# Side-chain substitutions in a minibinder against a DUF6894 protein

The target surface considered here, on a DUF6894 domain-containing protein from Methylobacteriaceae, comprised one face of a helix, a neighbouring strand and the loop that follows that strand. All structures and effects below came from computation, and none was checked by experiment.

Target sequence: MPRFYIDTHDHISVVDEDGYDLPNEAAVRALVQRSLVGMAAEAALARSASRIRADVRDETGQRVMSATVSVAIEWAEEAGDGNGVLE

Starting binder sequence: EEIDEELLGLIMRFLMKHFVKRARKALEEEEEEGEDEEEREELEEEFLEYALRALLRYYEFLLAILLQ

A model of the two together, with the target as the first chain:
């Protein structure tokens, strides 16, 4: 069964040293997609902005897949609206 | 698009592993000599608890999607 290594990068890069034994790339895609969505949902609930990238490497170290999820929340004040501050 | 028990288990393992490693790296960034070994252990426990709470919120979110 092939082994894939899935690294994540946001504020902190996490290198996967153990890997996952998965039967094919479709299984890898399913794991990565669902996990990134979960990480983004948690990040959005805990923080106002987040960008998370996952890089999948095979046993040779070659990158075989990359996925990115981004969450951005901007308050009207931060967008530089500039109006309505006085009242 | 269905999430079976095997996939859910892999997702939870993935998230747990990454939250724990992120917590450990955050502790290492604030590394100071000598006095922080005991404090480091306490911080690791706090970050682990934080990571578990984040996983539980994610799990709750997944369950809400599945039950719809």
């Amino acid at each position: 069964m092939p082994r894939f290594y899935i690294d994540t990068h946001d504020h902190i890069s996490v290198v996967d040293e153990d890997g996952y034994d998965l039967p094919n790339e479709a299984a890898v895609r399913a794991l990565v997609q669902r996990s990134l969505v979960g990480m983004a949902a948690e990040a959005a609930l805990a923080r106002s902005a987040s960008r998370i990238r996952a890089d999948v490497r095979d046993e040779t170290g070659q990158r075989v897949m990359s996925a990115t999820v981004s969450v951005a929340i901007e308050w009207a004040e931060e967008a530089g609206d500039g109006n309505g501050v006085l009242e | 698009e269905e999430i079976d028990e095997e996939l859910l288990g892999l997702i939870m393992r993935f998230l747990m592993k990454h939250f724990v490693k992120r917590a450990r790296k955050a502790l290492e960034e604030e590394e100071e000599e000598g006095e922080d070994e005991e404090e480091r252990e306490e911080l690791e426990e706090e970050f682990l608890e934080y990571a578990l709470r984040a996983l539980l919120r994610y799990y709750e979110f997944l369950l809400a999607i599945l039950l719809q």

The 68-residue helical binder initially could not be placed reliably on the target. Each candidate was made from the running best and compared with it.

## 1. Y58Q

Y58, in the binder's second helix, had no assignable partners because the starting pose was uncertain. With glutamine there, the candidate ranked far better and became the running best. Q58 lay against target G38 and E42 and hydrogen-bonded to E42. A slimmer, polar side chain probably fitted this helix face better than an aromatic ring.

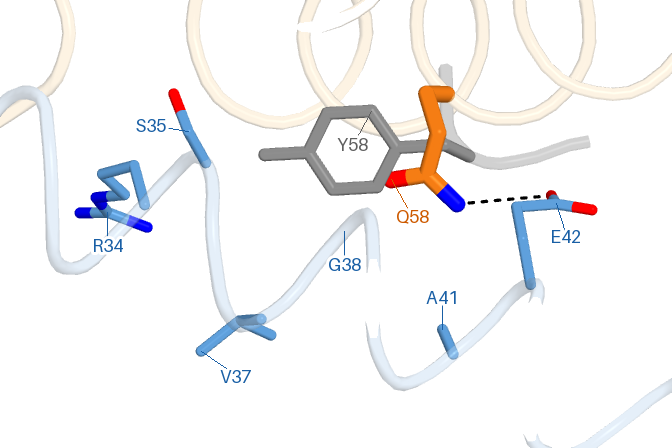
Y58Q near target G38 and E42, with the old side chain gray, the new one orange and target residues blue. These views use one predicted model apiece and draw its polar contacts as dashes; the discussion ignores those that don't recur across predictions.

## 2. I11A

In the binder's first helix, I11 rested against target L31 and R34. Shortening it to alanine was predicted to destabilize the complex greatly, so isoleucine stayed. A11 only grazed target L31 and S35, suggesting that a methyl group was too small to maintain the hydrophobic packing.

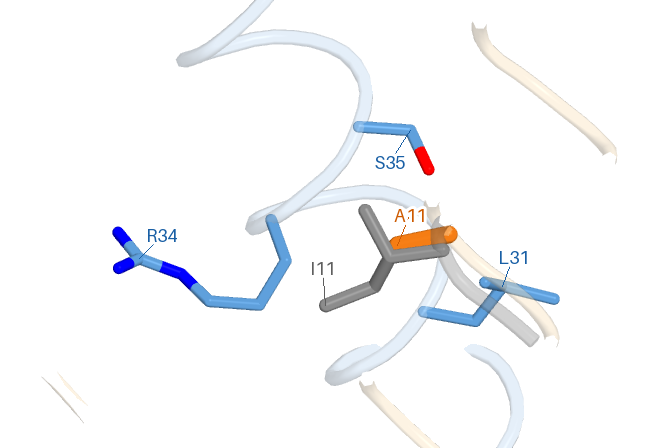
I11A beside target L31, R34 and S35.

## 3. K21P

Proline replaced binder K21, a first-helix residue in contact with target V14. The modelled interface deteriorated sharply, and the substitution was dropped. P21 scarcely reached target I12 and V14, and although contacts formed nearby, binder L7 and I11 both lost target L31. Proline lacks the backbone hydrogen-bond donor that a helix uses and may have distorted this one.

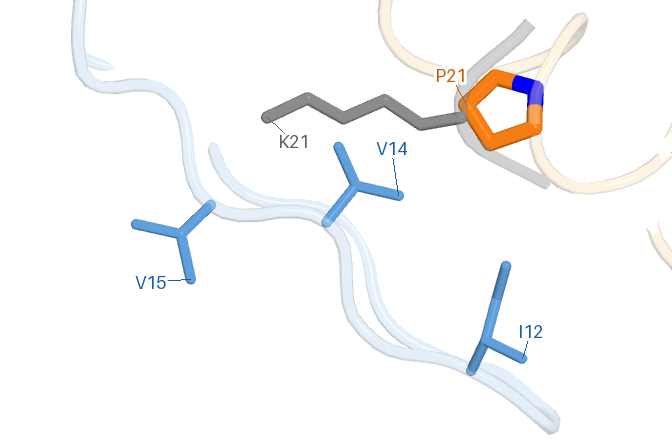
K21P with target I12, V14 and V15.

## 4. A54R

Binder A54, which sat against target E42 from the second helix, became arginine. This candidate ranked far worse and was set aside. R54 formed a salt bridge with E42, but binder R57 lost its own, and binder L15 and F19 lost some packing. The long side chain probably competed with R57 and crowded a position suited to a small residue.

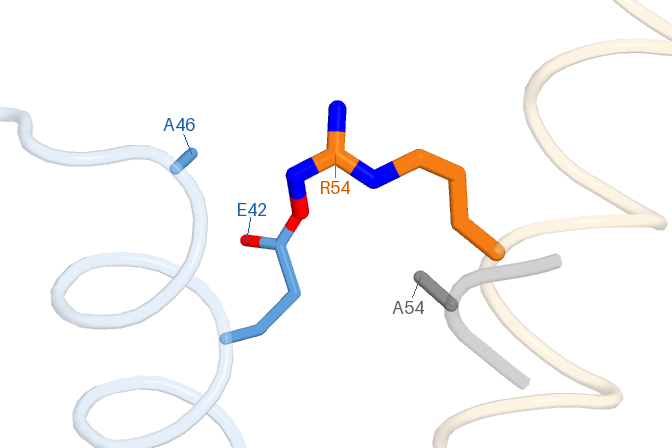
A54R near target E42 and A46.

## 5. F19Y

This substitution added a hydroxyl to first-helix F19, whose ring met target M39 and E42. It was expected to hurt, and phenylalanine was retained. Y19 made only glancing contact with target G38, M39 and E42, while binder Q58 lost its hydrogen bond to E42. The site may have had little tolerance for a change in side-chain shape.

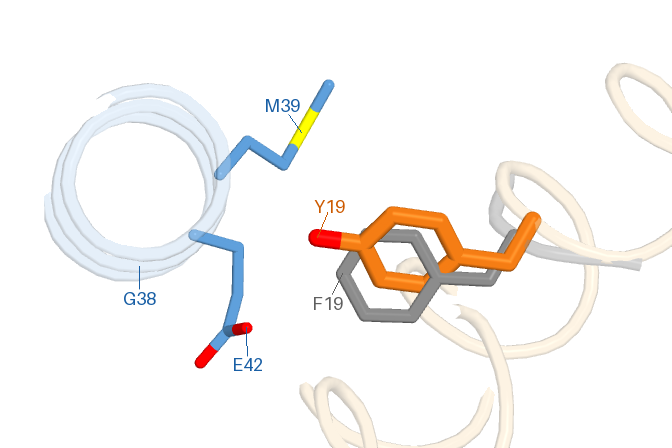
F19Y alongside target G38, M39 and E42.

## 6. R57A

Second-helix R57 formed a salt bridge with target E42 and leaned on target L45. Alanine was predicted to diminish binding substantially and was not kept. A57 merely brushed target A41 and L45. Binder Q58 also lost its hydrogen bond to E42, F19 its contact with target M39, and R22 its salt bridge with target D10, suggesting that the arginine helped position both binder helices.

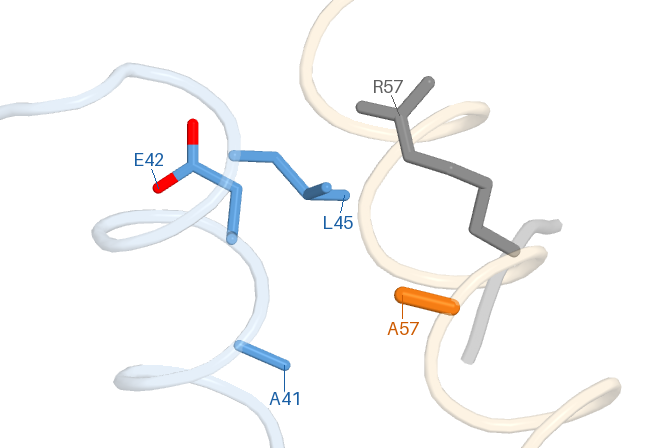
R57A with target A41, E42 and L45.

## 7. I3T and R22K

Binder I3, in a loop, touched target R34, while first-helix R22 paired with target D10 and contacted I12. With threonine and lysine in their respective places, the candidate ranked far worse and was discarded. T3 had no persistent partner, K22 kept both of arginine's, and binder L15 and F19 lost target M39. Either lost packing at position 3 or altered geometry at position 22 could have been responsible.

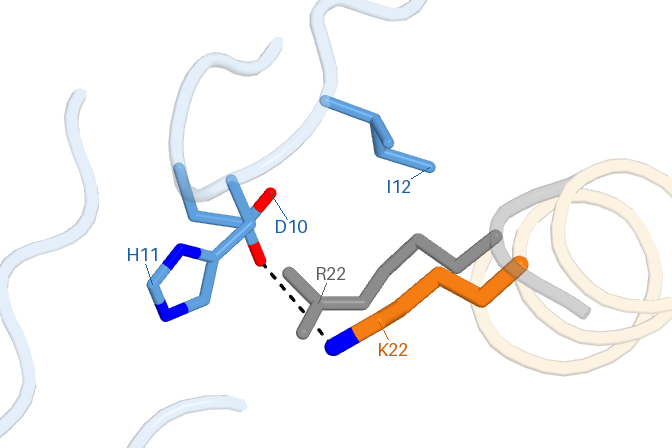
R22K beside target D10, H11 and I12.

## 8. L7A

Early in the binder's first helix, L7 covered target A30 and L31. The modelled interface deteriorated when it became alanine, so leucine remained. A7 made no lasting contact, presumably because it was too short to reach this hydrophobic patch.

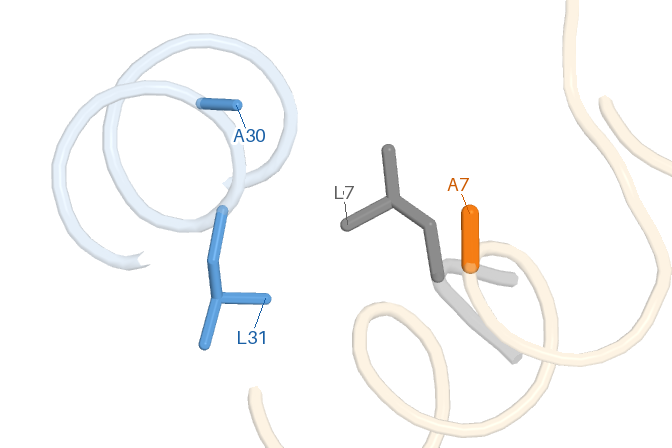
L7A near target A30 and L31.

## 9. Q58K

Lysine replaced binder Q58, which lay against target G38 and hydrogen-bonded to E42. The candidate ranked far worse, leaving glutamine in place. The binder could no longer be positioned reliably, so no contacts were available to explain the result. Tyrosine had left the same uncertainty, hinting that fit mattered more here than a charge opposite to that of E42.

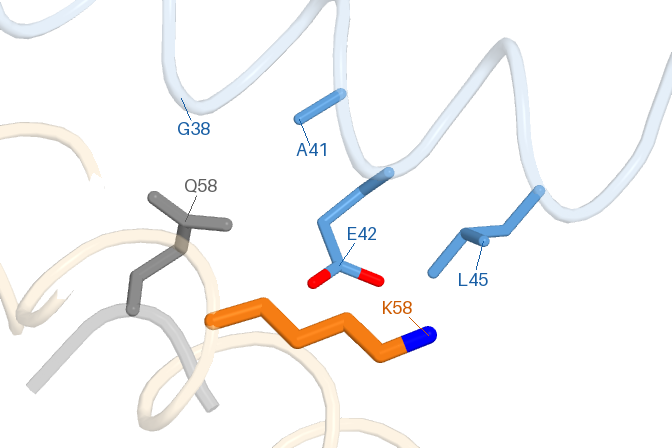
Q58K laid onto the earlier design's pose, with target G38, A41, E42 and L45.

## 10. L10Q and A26D

Both substitutions fell in the binder's first helix, where L10 touched target L31 and A26 had no regular partner. Together they were predicted to stabilize the complex, and both entered the running best.

Q10 met target Y20 and hydrogen-bonded to the backbone of target D21, while D26 made no consistent contact. Binder F14 gained target L31, and binder L62 and I65 reached target R34, although binder L7 lost target A30 and binder K17 lost its salt bridge to target D18. Glutamine's amide plausibly suited the loop backbone, but neither substitution was tested alone.

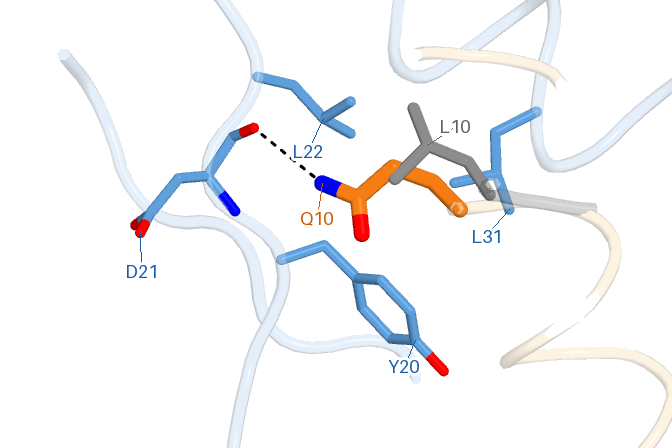
L10Q among target Y20, D21, L22 and L31.

## 11. Y50P

Second-helix Y50 only skimmed target E42, L45 and A46. Proline left the ranking essentially unchanged and was not adopted. P50 had no sustained contact with the target. The ring apparently contributed little, and this part of the helix seemed to tolerate proline.

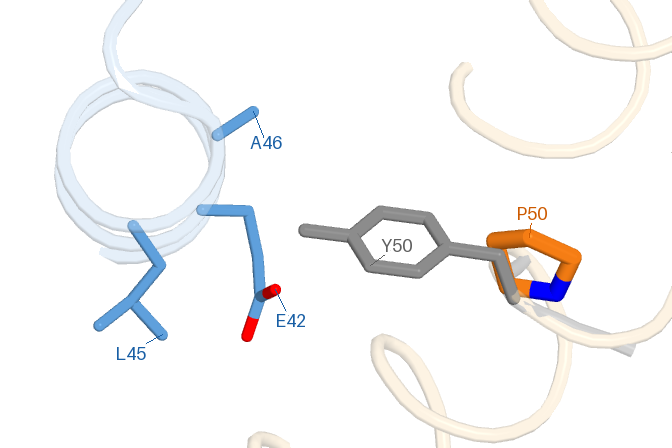
Y50P with target E42, L45 and A46.

## 12. L15N

Binder L15, in the first helix, nestled against target S35 and M39. Asparagine was expected to hurt and was not carried forward. N15 hydrogen-bonded to S35 but gave up M39. Binder Q58 lost its hydrogen bond to target E42, though binder Y50 gained bonds to that residue. The new polar interactions probably did not repay the loss of leucine's nonpolar packing.

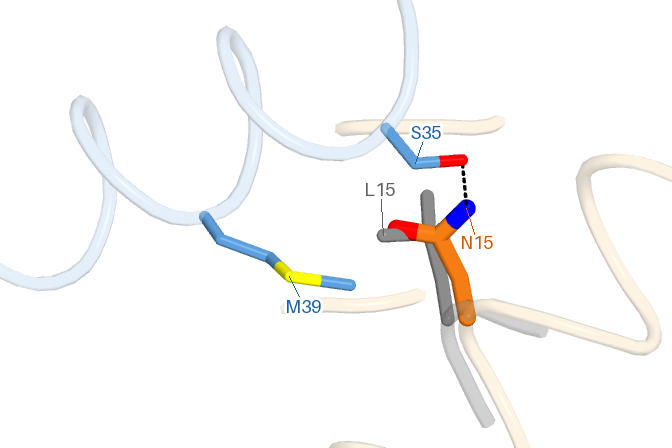
L15N beside target S35 and M39.

## 13. F14L

Leucine replaced first-helix F14, which spanned the target's strand (I6, T8), loop (Y20) and helix (L31, S35, M39). The modelled interface improved, making this the running best.

L14 retained I6, T8, Y20 and S35 and added a backbone hydrogen bond to Y20. Binder L7 regained target A30 and binder K17 regained target D18. Binder Q10 reached target L31 but lost its bond to D21, and binder L62 and I65 left target R34. The smaller hydrophobic residue may have let the first helix settle more comfortably.

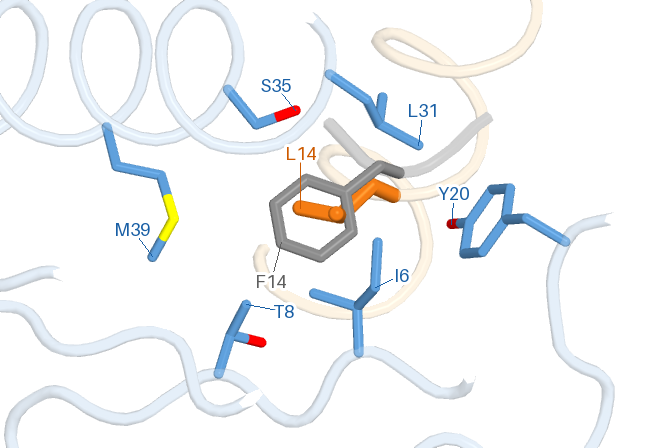
F14L among target I6, T8, Y20, L31, S35 and M39.

## 14. F19V and F61Y

Binder F19, against target M39 and E42, became valine, and second-helix F61, with no stable target contact, became tyrosine. The pair was predicted to diminish binding greatly, and neither was kept. Neither new residue engaged the target consistently, and binder R22 replaced R57 as the salt-bridge partner of target E42. Loss of the ring's packing at position 19 seemed the likelier cause, though this candidate alone could not establish that.

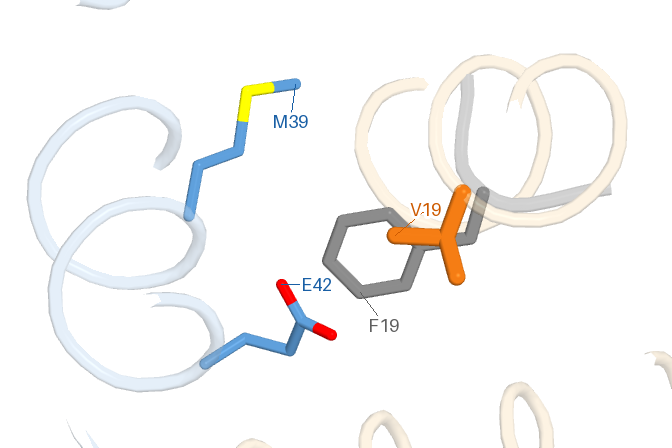
F19V near target M39 and E42.

## 15. L15I

Binder L15, still against target S35 and M39, was exchanged for its isomer. The candidate ranked far worse, so leucine stayed. I15 kept both partners and added target G38, but the salt bridge to target E42 again passed from binder R57 to R22. Branching next to the backbone may have shifted the helix, which would mean that shape mattered here as well as hydrophobicity.

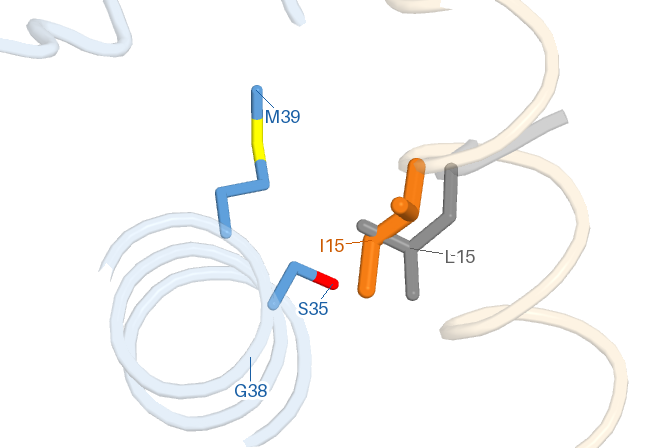
L15I with target S35, G38 and M39.

## 16. F61Y

Binder F61, which had no lasting target partner, now became tyrosine on its own. The change was expected neither to help nor to hurt and was not retained. Y61 made only faint contact with target R34, apparently too peripheral to matter. This pointed to F19V as the main liability in candidate 14.

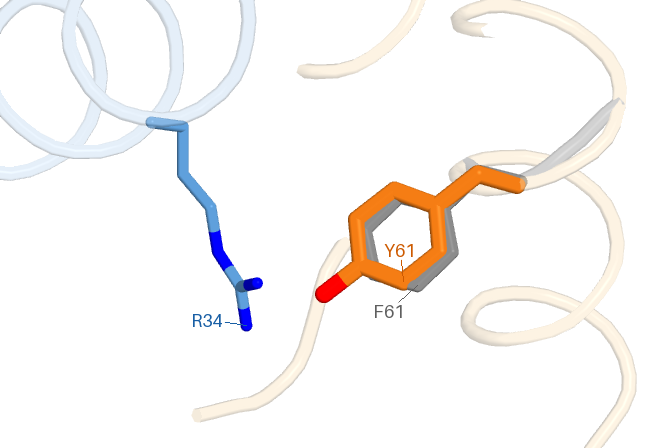
F61Y beside target R34.

## 17. L15R and K21D

Arginine replaced binder L15, next to target S35 and M39, and aspartate replaced binder K21, next to target I12 and V14. The modelled interface deteriorated severely, and both were dropped. R15 contacted target S35, G38 and M39, while binder D21 kept only V14. Binder K17 lost its salt bridges to target D16 and D18. A bulky charge at a nonpolar position, an acid near an acidic loop, or both could have accounted for this.

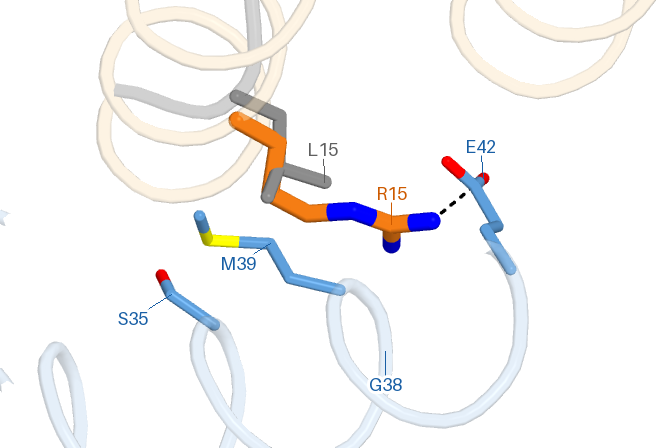
L15R alongside target S35, G38, M39 and E42.

## 18. R13K

First-helix R13 hydrogen-bonded to the backbone of target G19 and lay against target Y20. With lysine, the candidate ranked about the same, and arginine was kept. K13 retained Y20 and formed a salt bridge with target D18 as binder K17 lost its own, so the gains and losses probably cancelled.

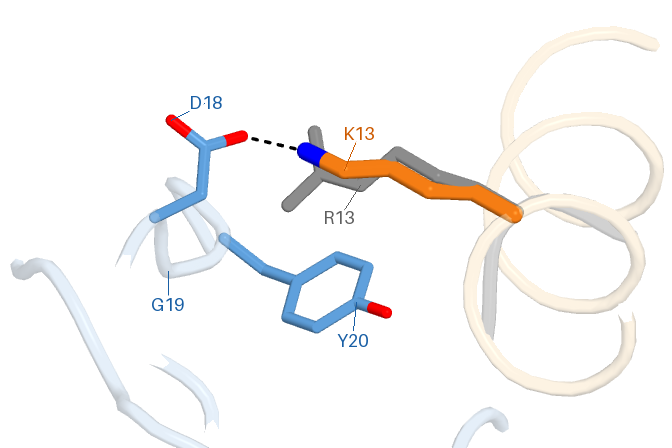
R13K near target D18, G19 and Y20.

## The best design and what the target favored

Candidate 13 was the overall best. It carried L10Q, F14L, A26D and Y58Q, ranked far better than the start and had a confidently predicted interface.

Final binder sequence: EEIDEELLGQIMRLLMKHFVKRARKDLEEEEEEGEDEEEREELEEEFLEYALRALLRQYEFLLAILLQ

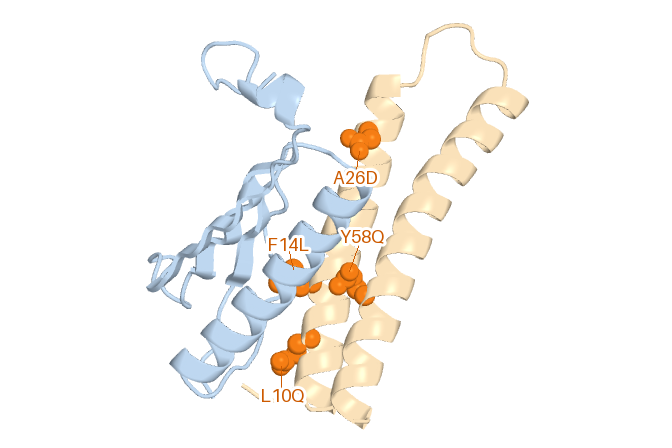
The final complex, with the target pale blue, the binder pale orange and side chains that differ from the start as orange spheres.

The predictions favored a hydrophobic face on the binder's first helix, with L7, I11, L15 and F19 running along the target helix from A30 to E42, and leucine preferred over phenylalanine at position 14. Around target E42, they favored a small residue at binder position 54, arginine at 57 and neutral glutamine at 58.

The target's strand and loop were met largely by polar binder residues: Q10 and R13 at target Y20, K17 at target D16 and D18, H18 and R22 at target D10, and K21 at target I12 and V14. Binder D26 also hydrogen-bonded to target H11 in the final model, although the individual worth of most of these contacts was not isolated.

The predictions disfavored trimming the hydrophobic face to alanine, altering shape or polarity at binder positions 15 and 19, placing proline at 21, and adding positive charges at 54 or 58 beside target E42.